# A nanobody against Sphingomonas PemK: design review

The surface under review belonged to the growth inhibitor PemK from Sphingomonas. The starting nanobody covered a largely hydrophobic patch of strands, the neighboring C-terminal helical region and the tail beyond it. All structures and outcomes here were computed, not measured, and remain unverified predictions.

Target sequence: MTDFRPGALARVPFPYVDKNRLSHRPAVVVAVVPDGPEGPLLWVLMVTSAENPRWPGDIDVIDNHAAVGLPAPSLIRTAKIATVAARDAEWRGDIGPDLWAAVCERLGRHAQAWQSA

Starting nanobody: QVQLAESGGGLVQAGGSLRLSCAASGRLSRFLGMGWFRQAPGKERDFVAGIFNLNGRLYYADSVKGRFTITRDNYKNTLYLQMDSLKPEDTAVYYCKGVTLNTSTDELYPVWGQGTLVTVSS

Computed backbone of the complex, before any changes:
Amino acid sequence: MTDFRPGALARVPFPYVDKNRLSHRPAVVVAVVPDGPEGPLLWVLMVTSAENPRWPGDIDVIDNHAAVGLPAPSLIRTAKIATVAARDAEWRGDIGPDLWAAVCERLGRHAQAWQSA
Amino acid sequence: QVQLAESGGGLVQAGGSLRLSCAASGRLSRFLGMGWFRQAPGKERDFVAGIFNLNGRLYYADSVKGRFTITRDNYKNTLYLQMDSLKPEDTAVYYCKGVTLNTSTDELYPVWGQGTLVTVSS
Repeated sequence: MTDFRPGALARVPFPYVDKNRLSHRPAVVVAVVPDGPEGPLLWVLMVTSAENPRWPGDIDVIDNHAAVGLPAPSLIRTAKIATVAARDAEWRGDIGPDLWAAVCERLGRHAQAWQSA
Repeated sequence: QVQLAESGGGLVQAGGSLRLSCAASGRLSRFLGMGWFRQAPGKERDFVAGIFNLNGRLYYADSVKGRFTITRDNYKNTLYLQMDSLKPEDTAVYYCKGVTLNTSTDELYPVWGQGTLVTVSS
């Protein structure tokens, strides 16, 4: 289960405020980036509680949160991609083709930089 | 830092063809998206064609649809622009662009090549 694919749901280290706290959060894998300095890197979208304030491009996972392995209604936060080491990530499932298509559509909107000078 | 280098520009007669290449110093999978832009004298740099890497979707400016084809070769880490049925108004410096993530700051940023000149004579 270390062979991540785009659309995978994983648990990943949350950015630390205090190095004495270990925290992991759900995230959606959008890319596997080979040749990181200590092995493959993952580009991920963080998943957060649906009770949090919405950002532009958030995708609701309300009806199907349990089916994709999320314990509560959640948001896939497409506005910000984060990098994690693949060795630090734990596979938990797959968001499925409908949610993956929504992720790609939202990321295409955010990454309009390839269409702007 | 991944670098991009264009080649294949030159002088061509109207109606002719050219293929531009954009060689990356690293894997193309490092880019969320890649594309071609062009800048004619006295004009802004305009979008020509692009690929969104996550789903392979292709995008073309209306002015080049049906004449230009963007492709990539992941083994050679090279992006291509095949330009057919060239017109004098296609004269421009063509730039390759990739959008990637700074792994330290998690900020998206563009990487540009230096450009290659295409001149289409009538």

Residues are numbered sequentially along each chain, not by an antibody scheme. Every change was made in the nanobody, and each candidate was built on and compared with the current lead, initially the starting design.

## Candidate 1

Phenylalanine 52 to tryptophan in CDR2 came with threonine 103 to leucine in CDR3. Phe52 had rested on the target's Cys104, Leu107, Gly108 and Ala111, and Thr103 on its Leu41 and Thr83. The pair was predicted to be damaging and was dropped. No reliable pose emerged; either larger side chain may have crowded its site.

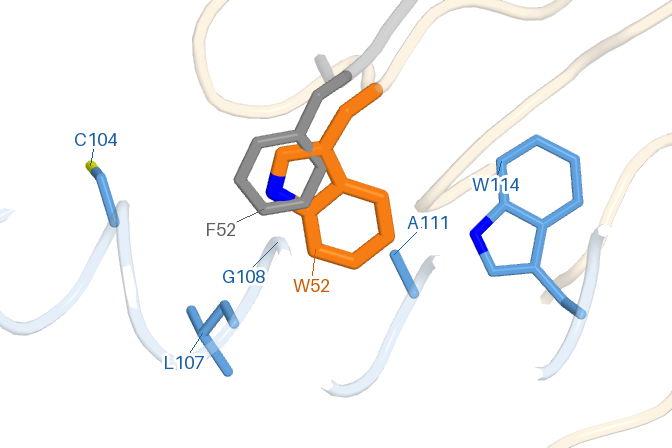
Phenylalanine 52 to tryptophan near target Cys104, Leu107 and Ala111, with the old side chain gray, the new one orange and target residues blue. Dashes in these pictures mark polar contacts in a single prediction; some don't hold up in repeat predictions, and the text doesn't count them.

## Candidate 2

Glycine 33 to valine in CDR1 accompanied phenylalanine 52 to asparagine. Gly33 had only grazed target Trp114, while Phe52 lay along the helix. The modelled interface improved, and this became the current lead.

Val33 packed on target Ala111, and Asn52 hydrogen-bonded to the backbone of target Cys104. The nanobody's Leu54, Lys97 and Val99 gained contacts with target Cys104, Gln115 and Ala111 respectively, while some framework contacts with the tail disappeared. The loops may have settled better against the helix, though neither change could be credited alone.

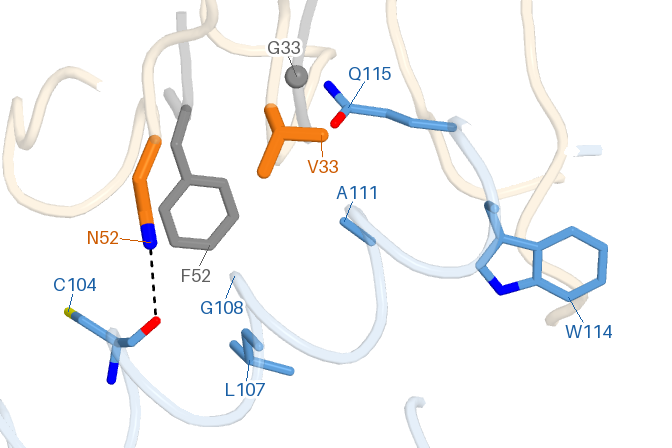
Phenylalanine 52 to asparagine and glycine 33 to valine near target Cys104, Ala111 and Trp114.

## Candidate 3

Arginine 30 to proline replaced a CDR1 residue that had touched target Val33. The change was predicted to strengthen binding and was carried forward. Pro30 kept that contact and added target Ala31 and Trp43. Its compact, nonpolar ring probably suited this patch better than a long charged chain, and may have stiffened the loop.

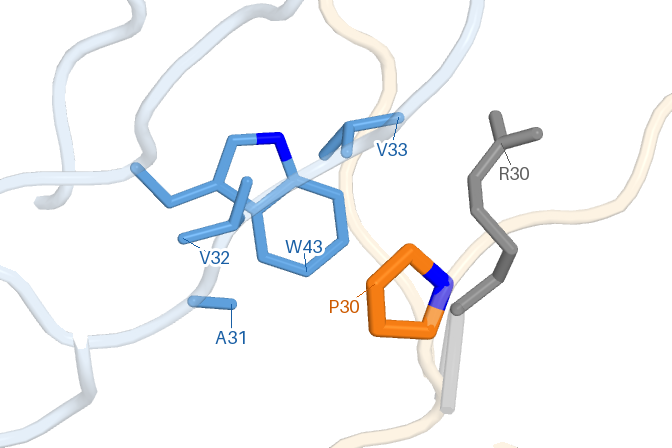
Arginine 30 to proline near target Ala31, Val33 and Trp43.

## Candidate 4

Proline 30 to methionine was paired with aspartate 106 to glycine in CDR3. Pro30 had covered target Ala31, Val33 and Trp43; Asp106 had touched target Ala82 and hydrogen-bonded to both the backbone and side chain of Thr83. The result was computed to be highly unfavorable, and the current lead stayed. The nanobody could not be placed with confidence, perhaps because both loops had gained flexibility and a polar anchor was gone.

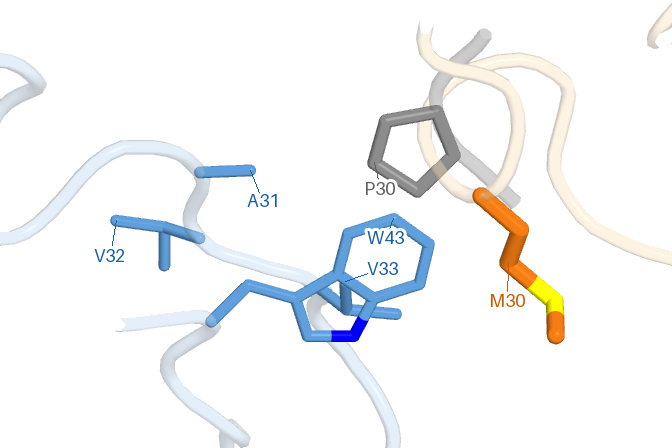
Proline 30 to methionine near target Ala31, Val33 and Trp43.

## Candidate 5

Leucine 54 to lysine in CDR2 was combined with valine 99 to proline in CDR3. Leu54 had packed on target Cys104 and Leu107, and Val99 on target Ala111. Together they were predicted to be severely damaging and were discarded. The binding mode became uncertain: a charge on a hydrophobic surface or a distorted CDR3 backbone could each have been responsible.

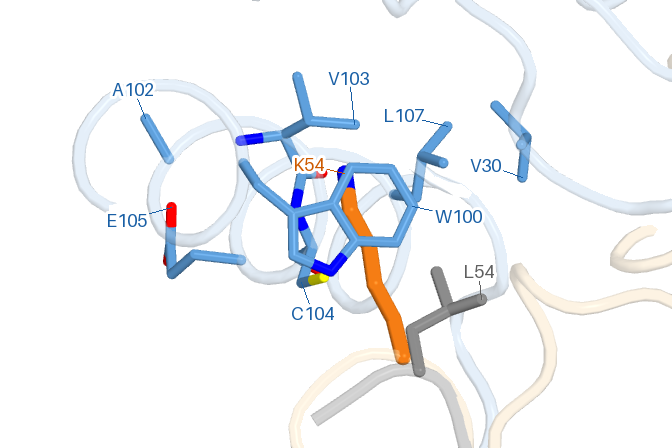
Leucine 54 to lysine, laid onto the earlier design's pose, near target Val30, Trp100, Cys104 and Leu107.

## Candidate 6

Aspartate 106 to isoleucine altered only the residue that hydrogen-bonded to target Thr83 and touched Ala82. This was predicted to weaken binding greatly and was not kept. No dependable complex formed in the model. Isoleucine's side chain cannot accept hydrogen bonds, which suggested that polar pairing with this strand helped position CDR3.

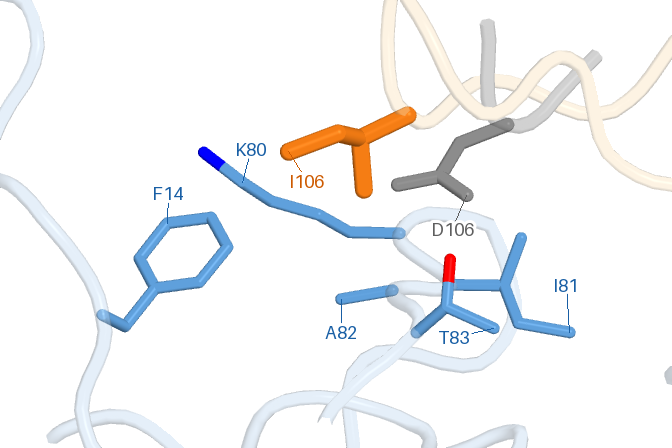
Aspartate 106 to isoleucine near target Ile81, Ala82 and Thr83.

## Candidate 7

Lysine 97 to phenylalanine and leucine 108 to alanine both lay in CDR3. Lys97 had hydrogen-bonded to the backbone of target Gln115, while Leu108 brushed target Ile81, His110 and Ala111. The modelled interface deteriorated sharply, so both were set aside. With the pose unresolved, lost hydrogen bonding could not be separated from lost loop packing.

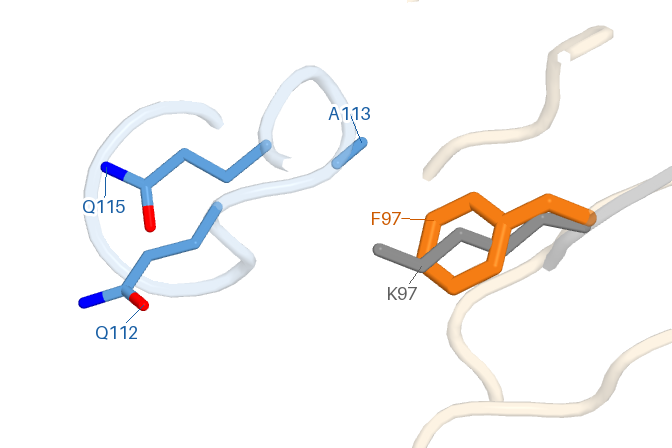
Lysine 97 to phenylalanine, laid onto the earlier design's pose, near target Gln112, Ala113 and Gln115.

## Candidate 8

Leucine 54 to tyrosine enlarged the side chain lying against target Cys104 and Leu107. It was computed to be strongly unfavorable and was dropped. Tyr54 retained both contacts, reached target Val30 and Trp100, and hydrogen-bonded to that valine's backbone; the nanobody's Val99 also gained target Trp114. These added contacts did not explain the result.

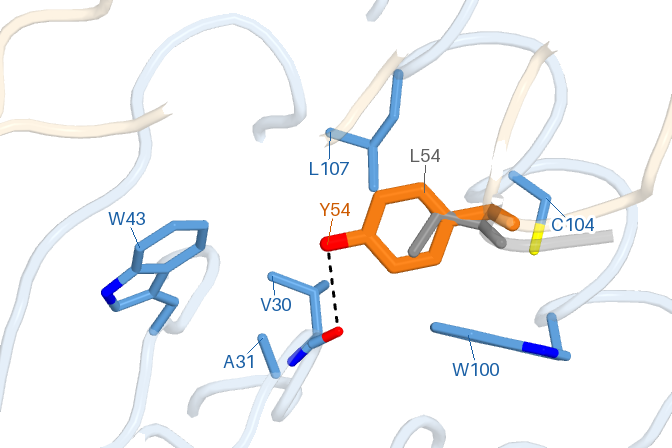
Leucine 54 to tyrosine near target Val30, Trp100, Cys104 and Leu107.

## Candidate 9

Proline 30 to threonine revisited the residue seated on target Ala31, Val33 and Trp43. Binding was predicted to weaken, and proline was retained. Thr30 merely skimmed Trp43, suggesting that small size alone could not replace the ring's shape and rigidity.

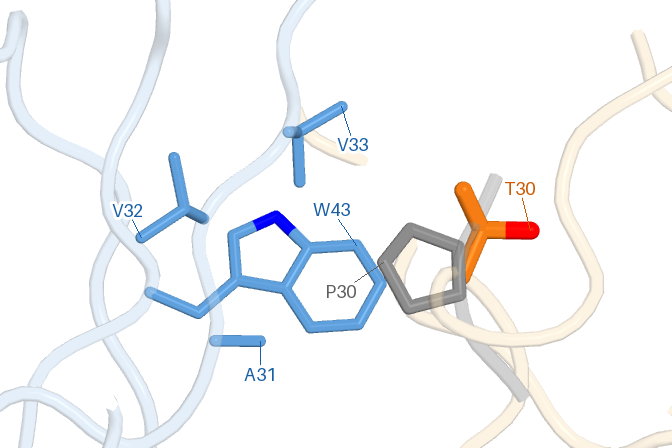
Proline 30 to threonine near target Ala31, Val33 and Trp43.

## Candidate 10

Aspartate 106 to histidine put a ring in place of the carboxylate beside target Ala82 and Thr83. The modelled interface deteriorated, leaving the current lead in place. His106 made only glancing contact with target Ile81 and Thr83, without either hydrogen bond, and the nanobody's Thr103 lost target Trp43. Polarity apparently needed the right geometry as well.

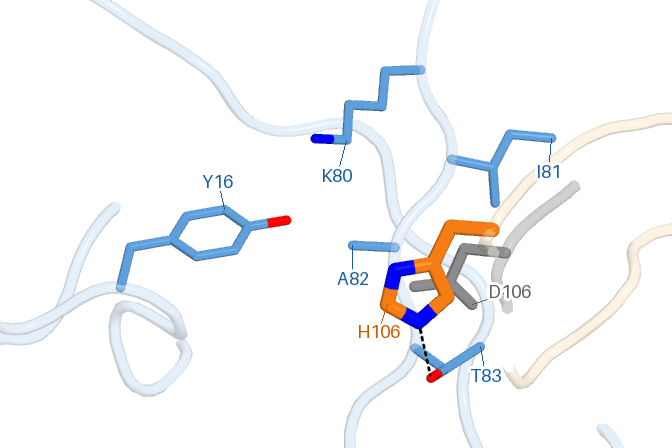
Aspartate 106 to histidine near target Ile81, Ala82 and Thr83.

## Candidate 11

Leucine 108 to phenylalanine changed a residue in light contact with target Ile81, His110 and Ala111. It was predicted to be very damaging and went no further. Phe108 packed on Ile81 and the nanobody's Leu54 gained target Val30, but its Phe37 lost target Trp114 and its Thr103 lost target Trp43. The ring may have made room for itself at the expense of other contacts.

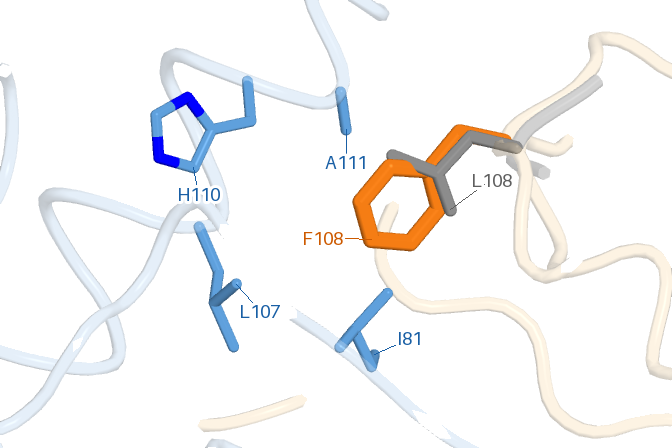
Leucine 108 to phenylalanine near target Ile81, His110 and Ala111.

## Candidate 12

Leucine 32 to glutamine in CDR1 came with leucine 108 to glutamine. Leu32 had packed on target Trp43, and Leu108 had sat loosely by target Ile81, His110 and Ala111. The combination was computed to be highly unfavorable and was rejected. No convincing arrangement was found, possibly because one or both amides were costly to bury against nonpolar groups.

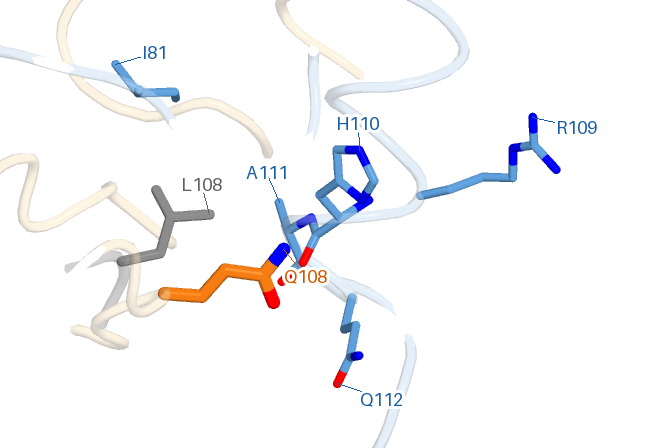
Leucine 108 to glutamine, laid onto the earlier design's pose, near target Ile81, His110 and Ala111.

## Candidate 13

Leucine 101 to tyrosine replaced the CDR3 side chain packed against target Trp43 and Ile81. Predicted binding weakened substantially, and leucine stayed. The model gave no trustworthy placement. Tyrosine's added length and hydroxyl may have fitted poorly at this hydrophobic site.

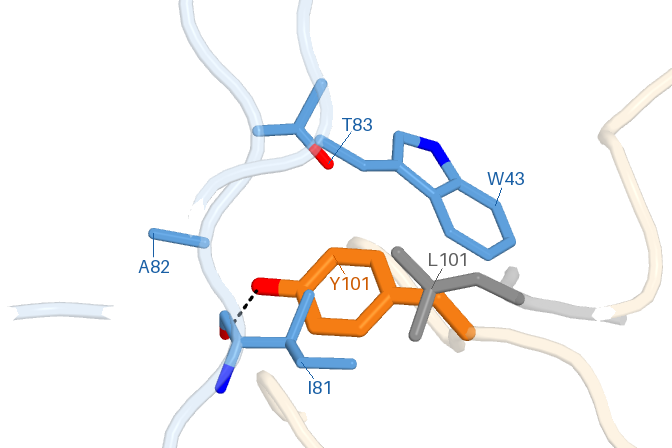
Leucine 101 to tyrosine near target Trp43 and Ile81.

## Candidate 14

Serine 29 to aspartate in CDR1 was joined by glycine 50 to isoleucine in CDR2. Ser29 had made slight contact with target Trp43, and Gly50 with target Trp114. The modelled interface deteriorated badly, and neither was kept. The pose was indeterminate; charge beside one tryptophan or bulk beside the other were both plausible causes.

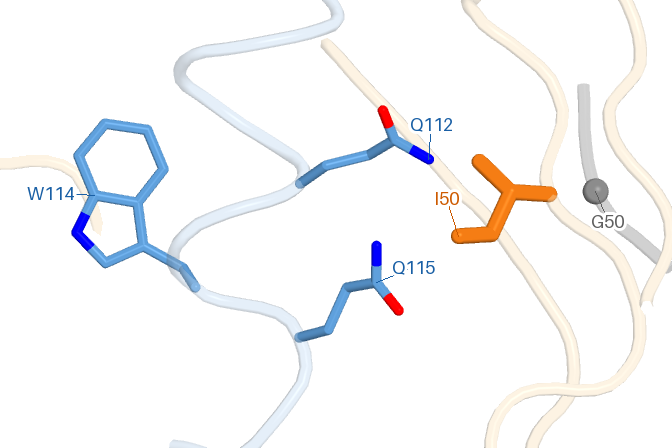
Glycine 50 to isoleucine near target Gln112, Trp114 and Gln115.

## Candidate 15

Serine 29 to methionine was paired with arginine 57 to lysine in CDR2. Ser29 had grazed target Trp43, and Arg57 had no persistent target contact. The pair was predicted to be advantageous and became the current lead.

Met29 packed on Trp43, the nanobody's Leu54 gained target Val30, and Lys57 still made no stable contact. Methionine's flexible, sulfur-containing chain suits aromatic faces, making it a plausible contributor, but the changes were not tested separately.

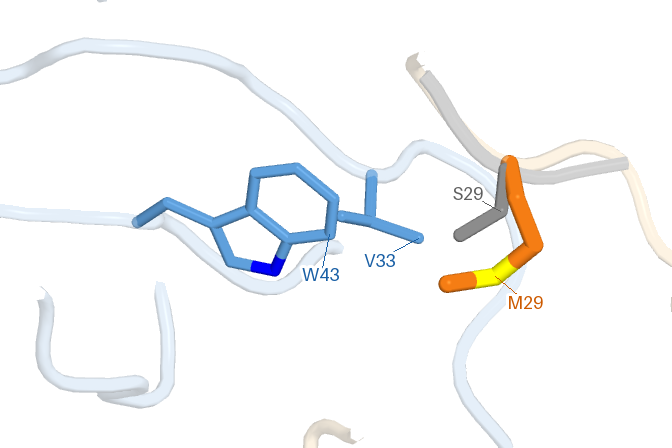
Serine 29 to methionine near target Val33 and Trp43.

## Candidate 16

Leucine 101 to phenylalanine accompanied aspartate 106 to glutamate. Leu101 had packed on target Trp43 and Ile81; Asp106 had lain along target Ile81, Ala82 and Thr83, hydrogen-bonding to the threonine's backbone and side chain. The pair was predicted to weaken binding greatly and was not adopted.

Phe101 kept both contacts. Glu106 formed a salt bridge with target Lys80 and retained Ala82 and the backbone bond, but lost the bond to Thr83's side chain. The nanobody's Thr103 also lost target Leu41. Either larger residue may have displaced CDR3.

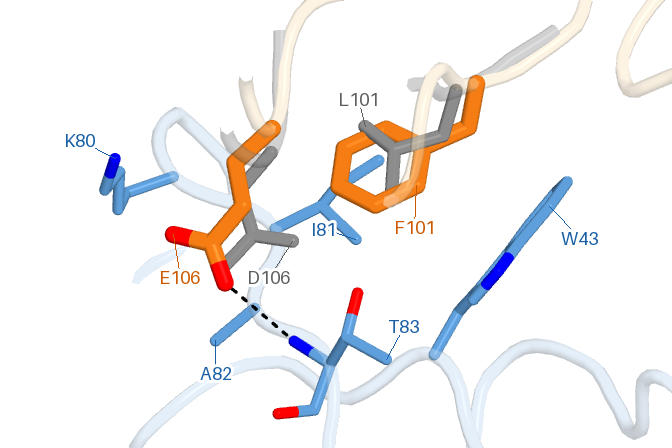
Aspartate 106 to glutamate and leucine 101 to phenylalanine near target Trp43, Lys80, Ile81 and Thr83.

## The resulting design

Candidate 15 was the best overall, computed to be far more favorable than the start, with a confidently predicted interface. It carried serine 29 to methionine, arginine 30 to proline, glycine 33 to valine, phenylalanine 52 to asparagine and arginine 57 to lysine.

Final nanobody: QVQLAESGGGLVQAGGSLRLSCAASGRLMPFLVMGWFRQAPGKERDFVAGINNLNGKLYYADSVKGRFTITRDNYKNTLYLQMDSLKPEDTAVYYCKGVTLNTSTDELYPVWGQGTLVTVSS

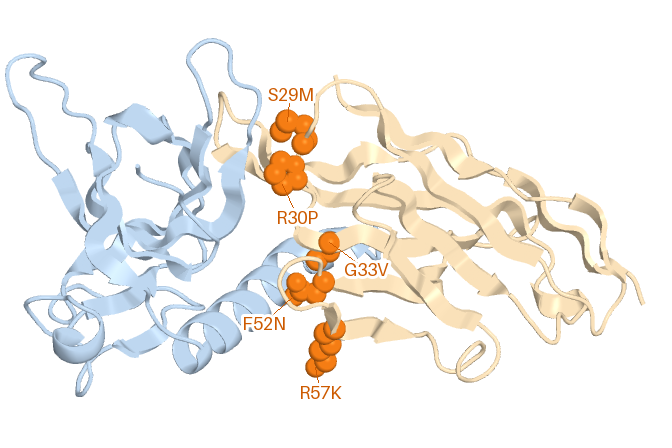
The final complex, with the target pale blue, the nanobody pale orange and side chains differing from the start as orange spheres.

## What this target wants

The predictions favored nonpolar, nonaromatic side chains around target Trp43, supplied by the nanobody's Met29, Pro30, Leu32 and Leu101. Along the target's helix, they favored valines at nanobody positions 33 and 99 against Ala111, leucine at 54 against Cys104 and Leu107, and asparagine at 52 bonding to the Cys104 backbone. The nanobody's Lys97, Phe37 and Phe47 covered target Trp114 and Gln115. On the strand, the predictions favored the short carboxylate of nanobody Asp106 paired with target Thr83, supported by nanobody Thr103.

They argued against replacing Pro30 or Asp106, and against aromatic rings in place of the leucines at 54, 101 and 108. Charged or polar groups on the hydrophobic patches also looked risky, although that evidence came mostly from paired changes. An extra contact or salt bridge did not by itself make a better modelled interface.